One leucine, in a strand of the target protein YbbO from unclassified Methylococcaceae, offered the starting 69-residue minibinder both a backbone to pair with and a hydrophobic side chain to cover. All structures and binding effects described here were predicted by computation and should not be taken as experimental results.

Target sequence: MSLSKTILITGCSSGIGYITAIELKKRGHNVIATARKPEDVSRLTQEGFTSIQLDLADGQSIQQAVNHAIELTGLIMALLANRALLKI

Starting binder sequence: SPDDVATYIAAIIQEKQGLPPGTPPVVKVKKIAKGKTPKEVAKKIIKVVEESPEPIQIIVISDDEEEEN

Predicted starting complex, target first:
Amino acid sequence: MSLSKTILITGCSSGIGYITAIELKKRGHNVIATARKPEDVSRLTQEGFTSIQLDLADGQSIQQAVNHAIELTGLIMALLANRALLKI
Amino acid sequence: SPDDVATYIAAIIQEKQGLPPGTPPVVKVKKIAKGKTPKEVAKKIIKVVEESPEPIQIIVISDDEEEEN
Repeated sequence: MSLSKTILITGCSSGIGYITAIELKKRGHNVIATARKPEDVSRLTQEGFTSIQLDLADGQSIQQAVNHAIELTGLIMALLANRALLKI
Repeated sequence: SPDDVATYIAAIIQEKQGLPPGTPPVVKVKKIAKGKTPKEVAKKIIKVVEESPEPIQIIVISDDEEEEN
């Protein structure tokens, strides 16, 4: 295994974001999975993710989520932004 | 726009991780080929993440089938 990375992923409740989060975690990376709905965040946490609520339409939510992610991990090395969720 | 939100998040990450204010974010927008399965797209994203020597990257994931004609 090469160097692990800390990766913040938006849109992890389903689809490409979820699959990517699963695989990155399996490969030994530190994944911070995010979702807009609190119930999705809870489900991700029960599945073993470090999970943070993130509403991409709310700038305060974005700032709070980034602050929280850095507090938990100390460093974010990559951001995966799910463009499909940003079409709304 | 979606790219603006990703850039905004990257700027916040860089600022809070101790980069000087006004430092441009290292932004690498990666357009993932549409028409692929979510699993195939995820494998490409993982390859980009693991092959990158950069400590911080912004990868825009697009499964958007409508690129706007």

That leucine was target L79. The binder's second strand paired with the target backbone from M77 to R83, through Q57, I59 and I61. Its first helix lay along target I62, V66 and I70, and its second along target I16, T20 and L24. Each round altered the parent sequence, meaning the best design up to that point.

## Round 1: P2A/I56M

Binder P2, in the first helix, rested against target R83 and L86, while loop residue I56 grazed target I76 and M77. Relative to the parent sequence, P2A/I56M was predicted to bind about the same, and it was not retained. A2 kept only R83, and M56 remained at the fringe of I76 and M77, suggesting that a flexible methionine filled this space no better than isoleucine.

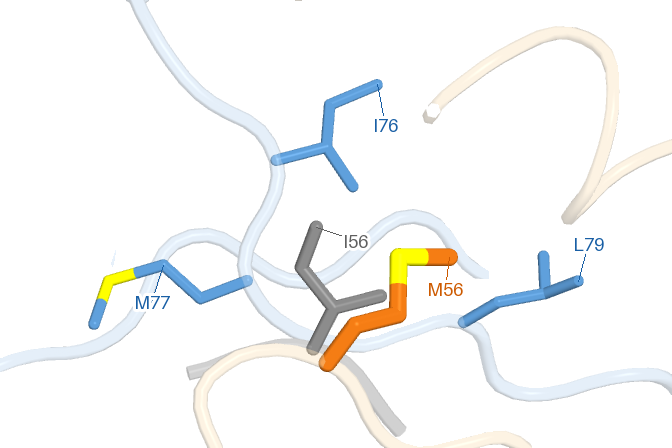
I56M beside target I76, M77 and L79, with the old side chain in gray, the new one in orange and target residues in blue. Dashes in these pictures mark polar contacts in a single prediction; the text goes by what most predictions agree on, which may be fewer bonds.

## Round 2: V60I/E66D

Binder V60, in the second strand, brushed target A81 and R83, and loop residue E66 brushed target K87. The computed result was no real change from the parent, which stood. The binder moved, leaving I60 faintly touching target T10 and D66 without a lasting partner. Both positions seemed too peripheral for conservative substitutions to matter.

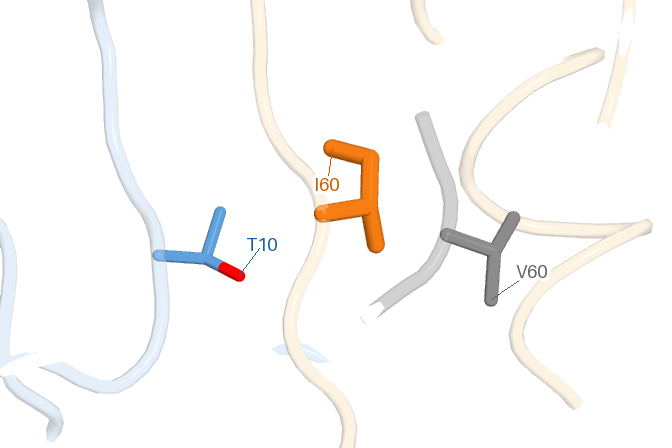
V60I near target T10, with the old binder overlaid on the new pose.

## Round 3: E54P/S62P

Binder E54, in a loop, and S62, in the second strand, lay just within reach of target K5 and R83, respectively. The predicted verdict was unchanged binding, so the parent was kept. In an altered pose, P54 skimmed target M77 and P62 skimmed target I16. Proline restricts the backbone, but any such stiffening brought no evident benefit.

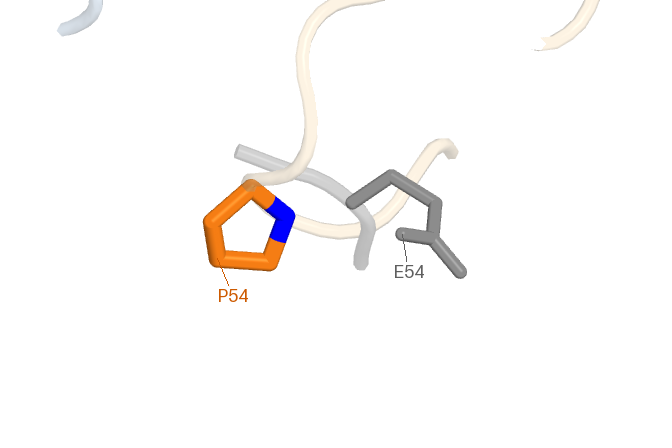
E54P, with no target residue close enough to be drawn.

## Round 4: P2L/D3E

Binder P2 lay against target R83 and L86, whereas its neighbour D3 had no consistent partner. Taken alone, this variant was expected to bind about as tightly as the parent, and it was set aside. The binder repositioned, with L2 against target A81 and N82 and E3 still free. Leucine apparently exchanged one small patch for another.

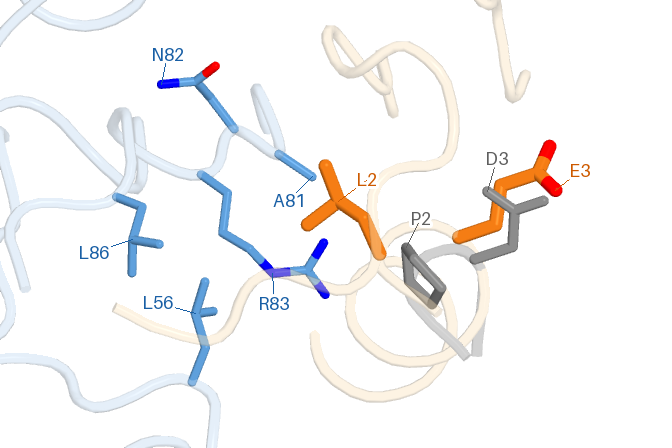
P2L/D3E with target L56, A81, N82, R83 and L86.

## Round 5: I59T/D64E

Binder I59 formed backbone hydrogen bonds with target L79 and A81 and covered L80; loop residue D64 was unengaged. I59T/D64E appeared to have no effect on predicted binding and was dropped. T59 only grazed A81, and E64 stayed free. The strand slipped by one residue, so that binder I58 and V60 now paired with L79 and A81, which may have compensated.

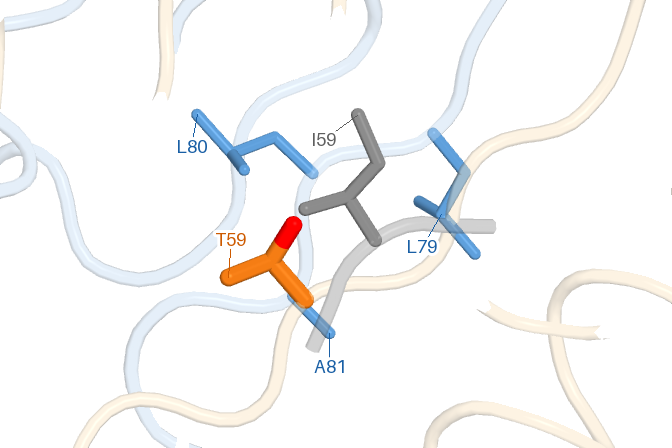
I59T with target L79, L80 and A81.

## Round 6: Y8R/I9V

In the first helix, binder Y8 leaned on target I62 and hydrogen-bonded to Q63, while I9 met target I62 and L79. The substitutions left the modelled hold on the target as it was, and the parent remained. The pose changed, with R8 merely brushing target G59 and I62 and V9 moving to V66. The contacts did not explain why losing the tyrosine's interactions cost so little.

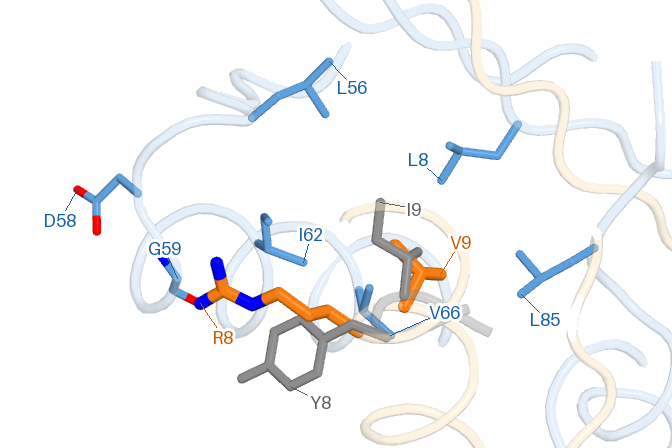
Y8R/I9V among target L8, L56, D58, G59, I62, V66 and L85.

## Round 7: I13Y/S52D

Binder I13, in the first helix, sat against target V66 and I76, and the backbone of loop residue S52 bonded to target K5. Compared with the parent, I13Y/S52D was predicted to bind similarly and was not adopted. Y13 reached target I70 and L80 as the binder moved, presumably to accommodate the ring. D52 kept the K5 bond, as a main-chain interaction would allow.

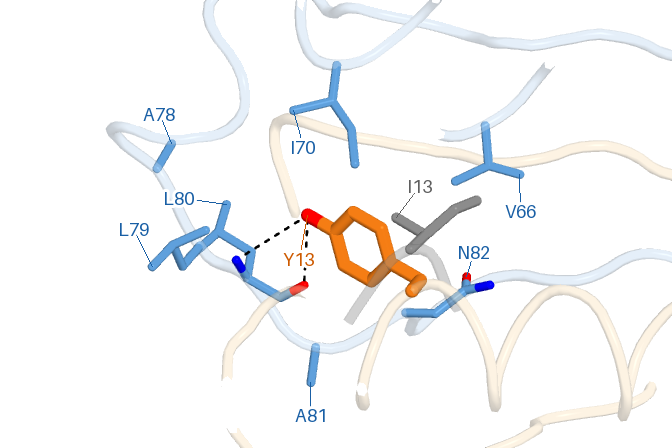
I13Y with target V66, I70 and A78 through N82.

## Round 8: I9V/I59V

Binder I9 touched target I62 and L79, and I59 paired with the target strand at L79 and A81. The calculation again recorded no change from the parent, which was kept. V9 moved to target V66, while V59 paired with a different stretch, bonding to target L8 and T10 and contacting target I9. So different an arrangement at no apparent cost suggested that the pose was not firmly fixed.

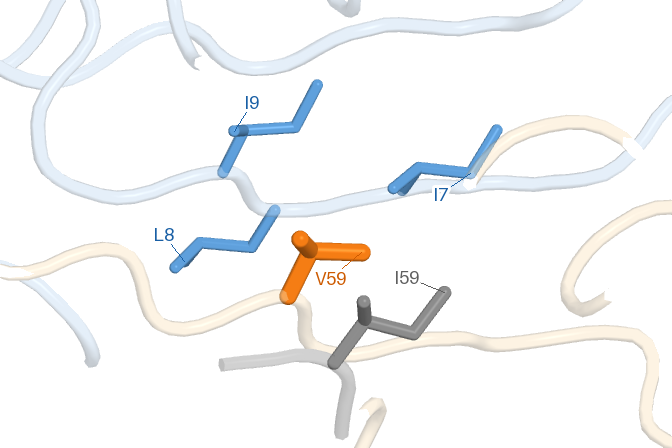
I59V with target I7, L8 and I9, the old binder overlaid on the new pose.

## Round 9: K31E/D64N

Neither binder K31 nor D64, both in loops, had a stable target partner. The verdict from the prediction was unchanged binding, and neither substitution was kept. E31 and N64 were equally unengaged, although the binder shifted and V5 left target L56. Their charges probably lay too far from the target to count in this pose.

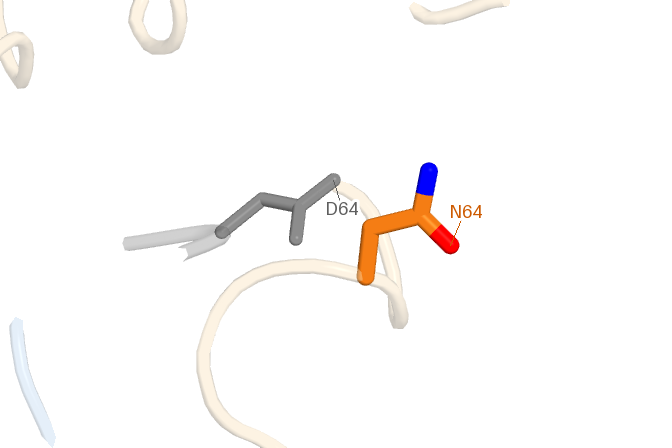
D64N, with the old binder overlaid on the new pose and no target residue near enough to draw.

## Round 10: I46V/I56F

Binder I46, in the second helix, contacted target E23, L24 and R27, while I56 only grazed target I76 and M77. This variant was predicted to bind far more tightly than the parent, and it became the new parent sequence.

V46 kept the same partners, but F56 settled against target I76, M77, A78 and L79. As the binder repositioned, D3 formed a salt bridge with target R83, K31 reached target I16, and K39 reached target E23. A broad, rigid ring plausibly covered this hydrophobic stretch as isoleucine and methionine had not. The smaller valine may also have eased the second helix into place, and neither substitution was tested alone.

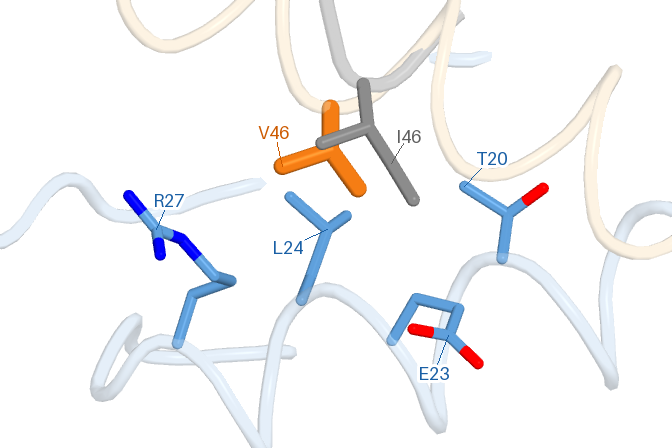
I46V with target T20, E23, L24 and R27.

## Round 11: P2L/I32N

In the new parent, binder P2 touched only target R83, and loop residue I32 had no regular partner. P2L/I32N appeared to improve predicted binding, and both substitutions were carried forward.

L2 spread over target A81, N82 and R83. N32 stayed free, but adjacent K31 hydrogen-bonded to target N82 and the R83 backbone, and binder Q57 met target A78. The D3 salt bridge disappeared, as did the contacts of binder K39 and K43 with target E23. Since P2L had brought no gain alongside D3E in round 4, the benefit may have depended on the new pose or on N32 adjusting the loop.

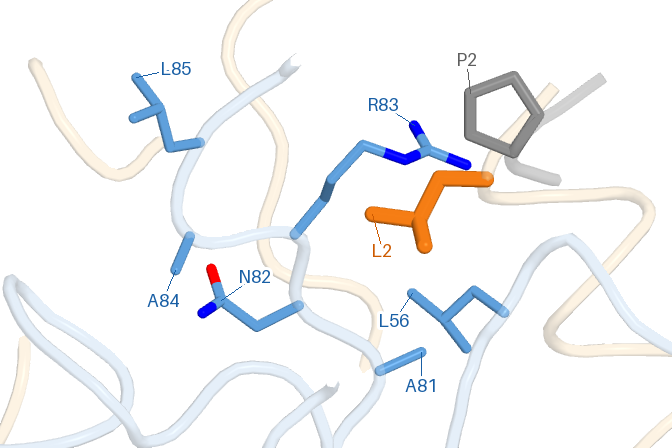
P2L with target L56 and A81 through L85.

## Round 12: I13Y/E68M

Binder I13 rested on target V66 and I76, and E68, near the C-terminus, brushed target A84 and L85. The pair left the predicted hold on the target much looser and was rejected.

Y13 contacted only target I70, and M68 had no persistent partner. The binder was displaced, pulling L2 from target A81 and N82 and V5 from target L56; new contacts, including backbone bonds to target K5 and T6, evidently did not compensate. Tyrosine had been tolerated in round 7, so its bulk may have mattered only in the later arrangement. A contribution from E68M could not be excluded.

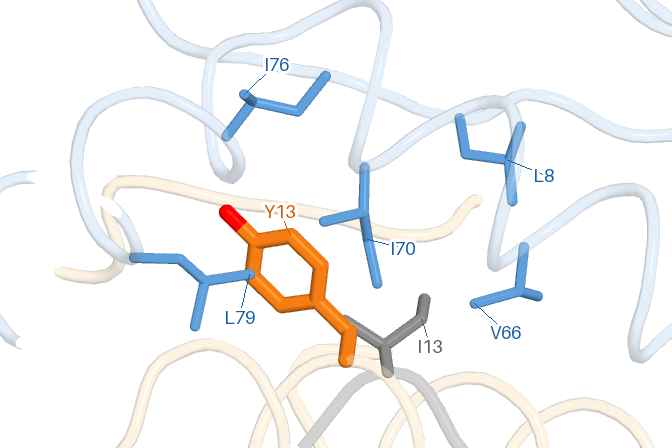
I13Y with target L8, V66, I70, I76 and L79.

## Round 13: A11G/I12L

In the first helix, binder A11 made no sustained contact, while I12 lay against target Q63 and V66. Relative to the parent, A11G/I12L was expected to bind the same and was not kept. G11 was also unengaged, and L12 retained only Q63. Binder K16 took up contact with V66, perhaps offsetting the loss.

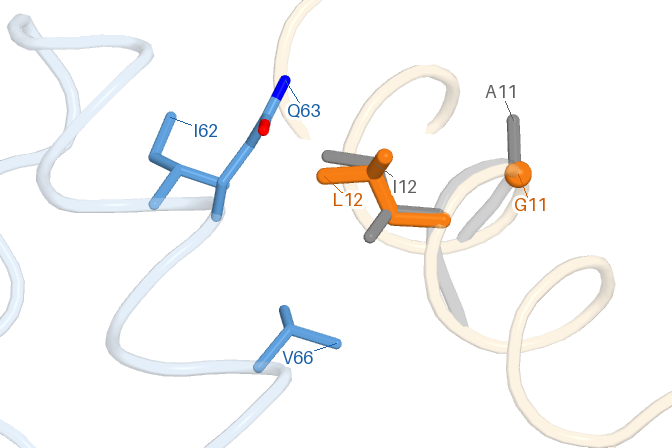
A11G/I12L with target I62, Q63 and V66.

## Round 14: V5I/I12L

Binder V5, in the first helix, touched target L56, and I12 spanned target Q63 and V66. The modelled outcome was no change, leaving the parent in place. I5 kept L56, and L12 again kept only Q63. Both positions seemed to accept similar aliphatic side chains.

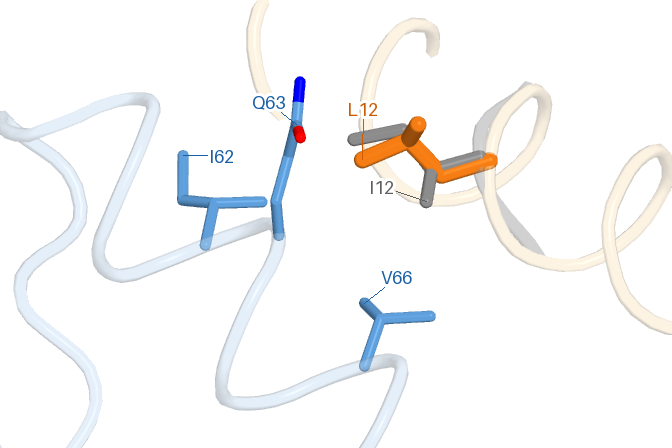
I12L with target I62, Q63 and V66.

## Round 15: P24K/S52N

Binder P24 sat in a loop without a target partner, and S52 bonded through its backbone to target K5. The computed verdict was unchanged binding, and the variant was discarded. K24 found no partner, and binder Q57 lost target A78. N52 preserved the K5 bond, as aspartate had, suggesting that the side chain mattered little.

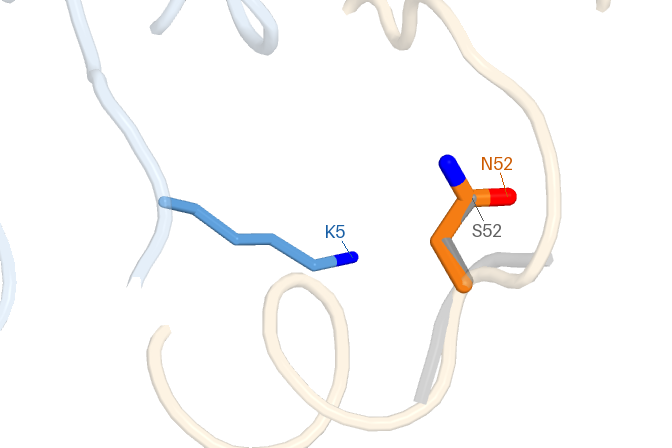
S52N beside target K5.

## Round 16: K39E/I59M

Binder K39, in the second helix, lay near the like-charged target K26, while I59 paired with target L79 and A81 and covered L80. This variant was predicted to bind about as tightly as the parent, which was retained. E39 only brushed target I19, M59 reproduced the isoleucine's contacts, and some contacts along the second helix were rearranged. Any repulsion from K26 was probably minor.

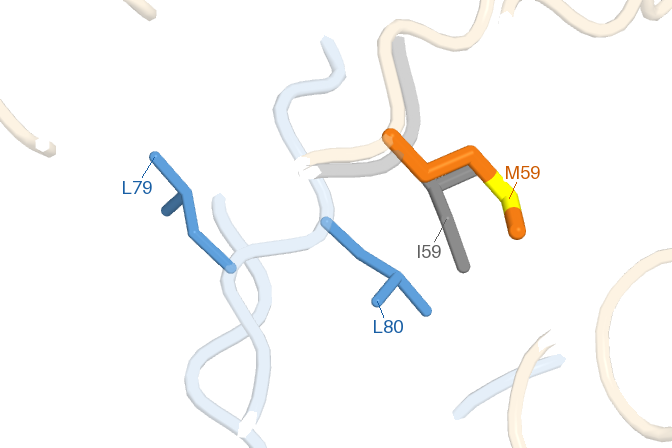
I59M with target L79 and L80.

## What the target wants from a binder

The best design was the round 11 variant, carrying P2L/I32N/I46V/I56F. It was predicted to bind far better than the starting sequence, with a confidently modelled interface.

Final binder sequence: SLDDVATYIAAIIQEKQGLPPGTPPVVKVKKNAKGKTPKEVAKKIVKVVEESPEPFQIIVISDDEEEEN

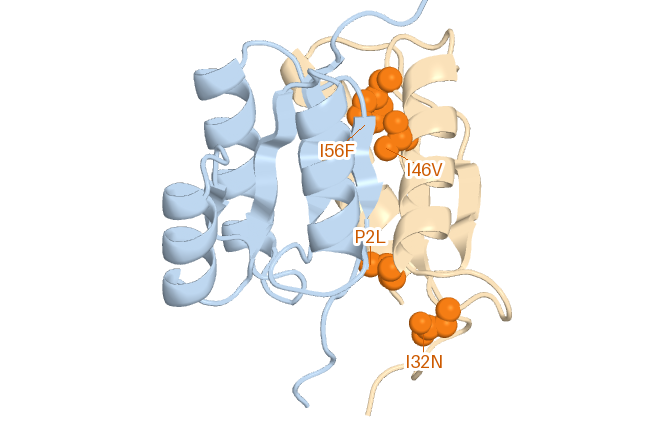
The final complex, with the target in pale blue, the binder in pale orange and side chains that differ from the start as orange spheres.

The predictions favoured a strand paired with target M77, L79 and A81 through binder positions 57, 59 and 61, with isoleucine or methionine at 59 covering L80. The largest gain came with phenylalanine at 56, over target I76 to L79, together with valine at 46. A further gain came with leucine at 2 and asparagine at 32, when binder K31 bonded to target N82 and R83.

On either side, the favoured design presented aliphatic residues: binder 5, 9, 12 and 13 towards target L56, I62, V66 and I76, and binder 41, 42, 45, 46 and 49 towards target I16, T20, L24 and I7. Polar interactions bordered these patches, with binder Y8, K16, Q17 and E50 meeting target Q63, N67, the I76 backbone and R27, respectively, although their individual worth was not established.

The predictions argued most clearly against tyrosine at 13 combined with methionine at 68, which unseated the start of the first helix. They gave little reason to pursue charge changes in unengaged loops, or new side chains at position 52, where the backbone made the contact.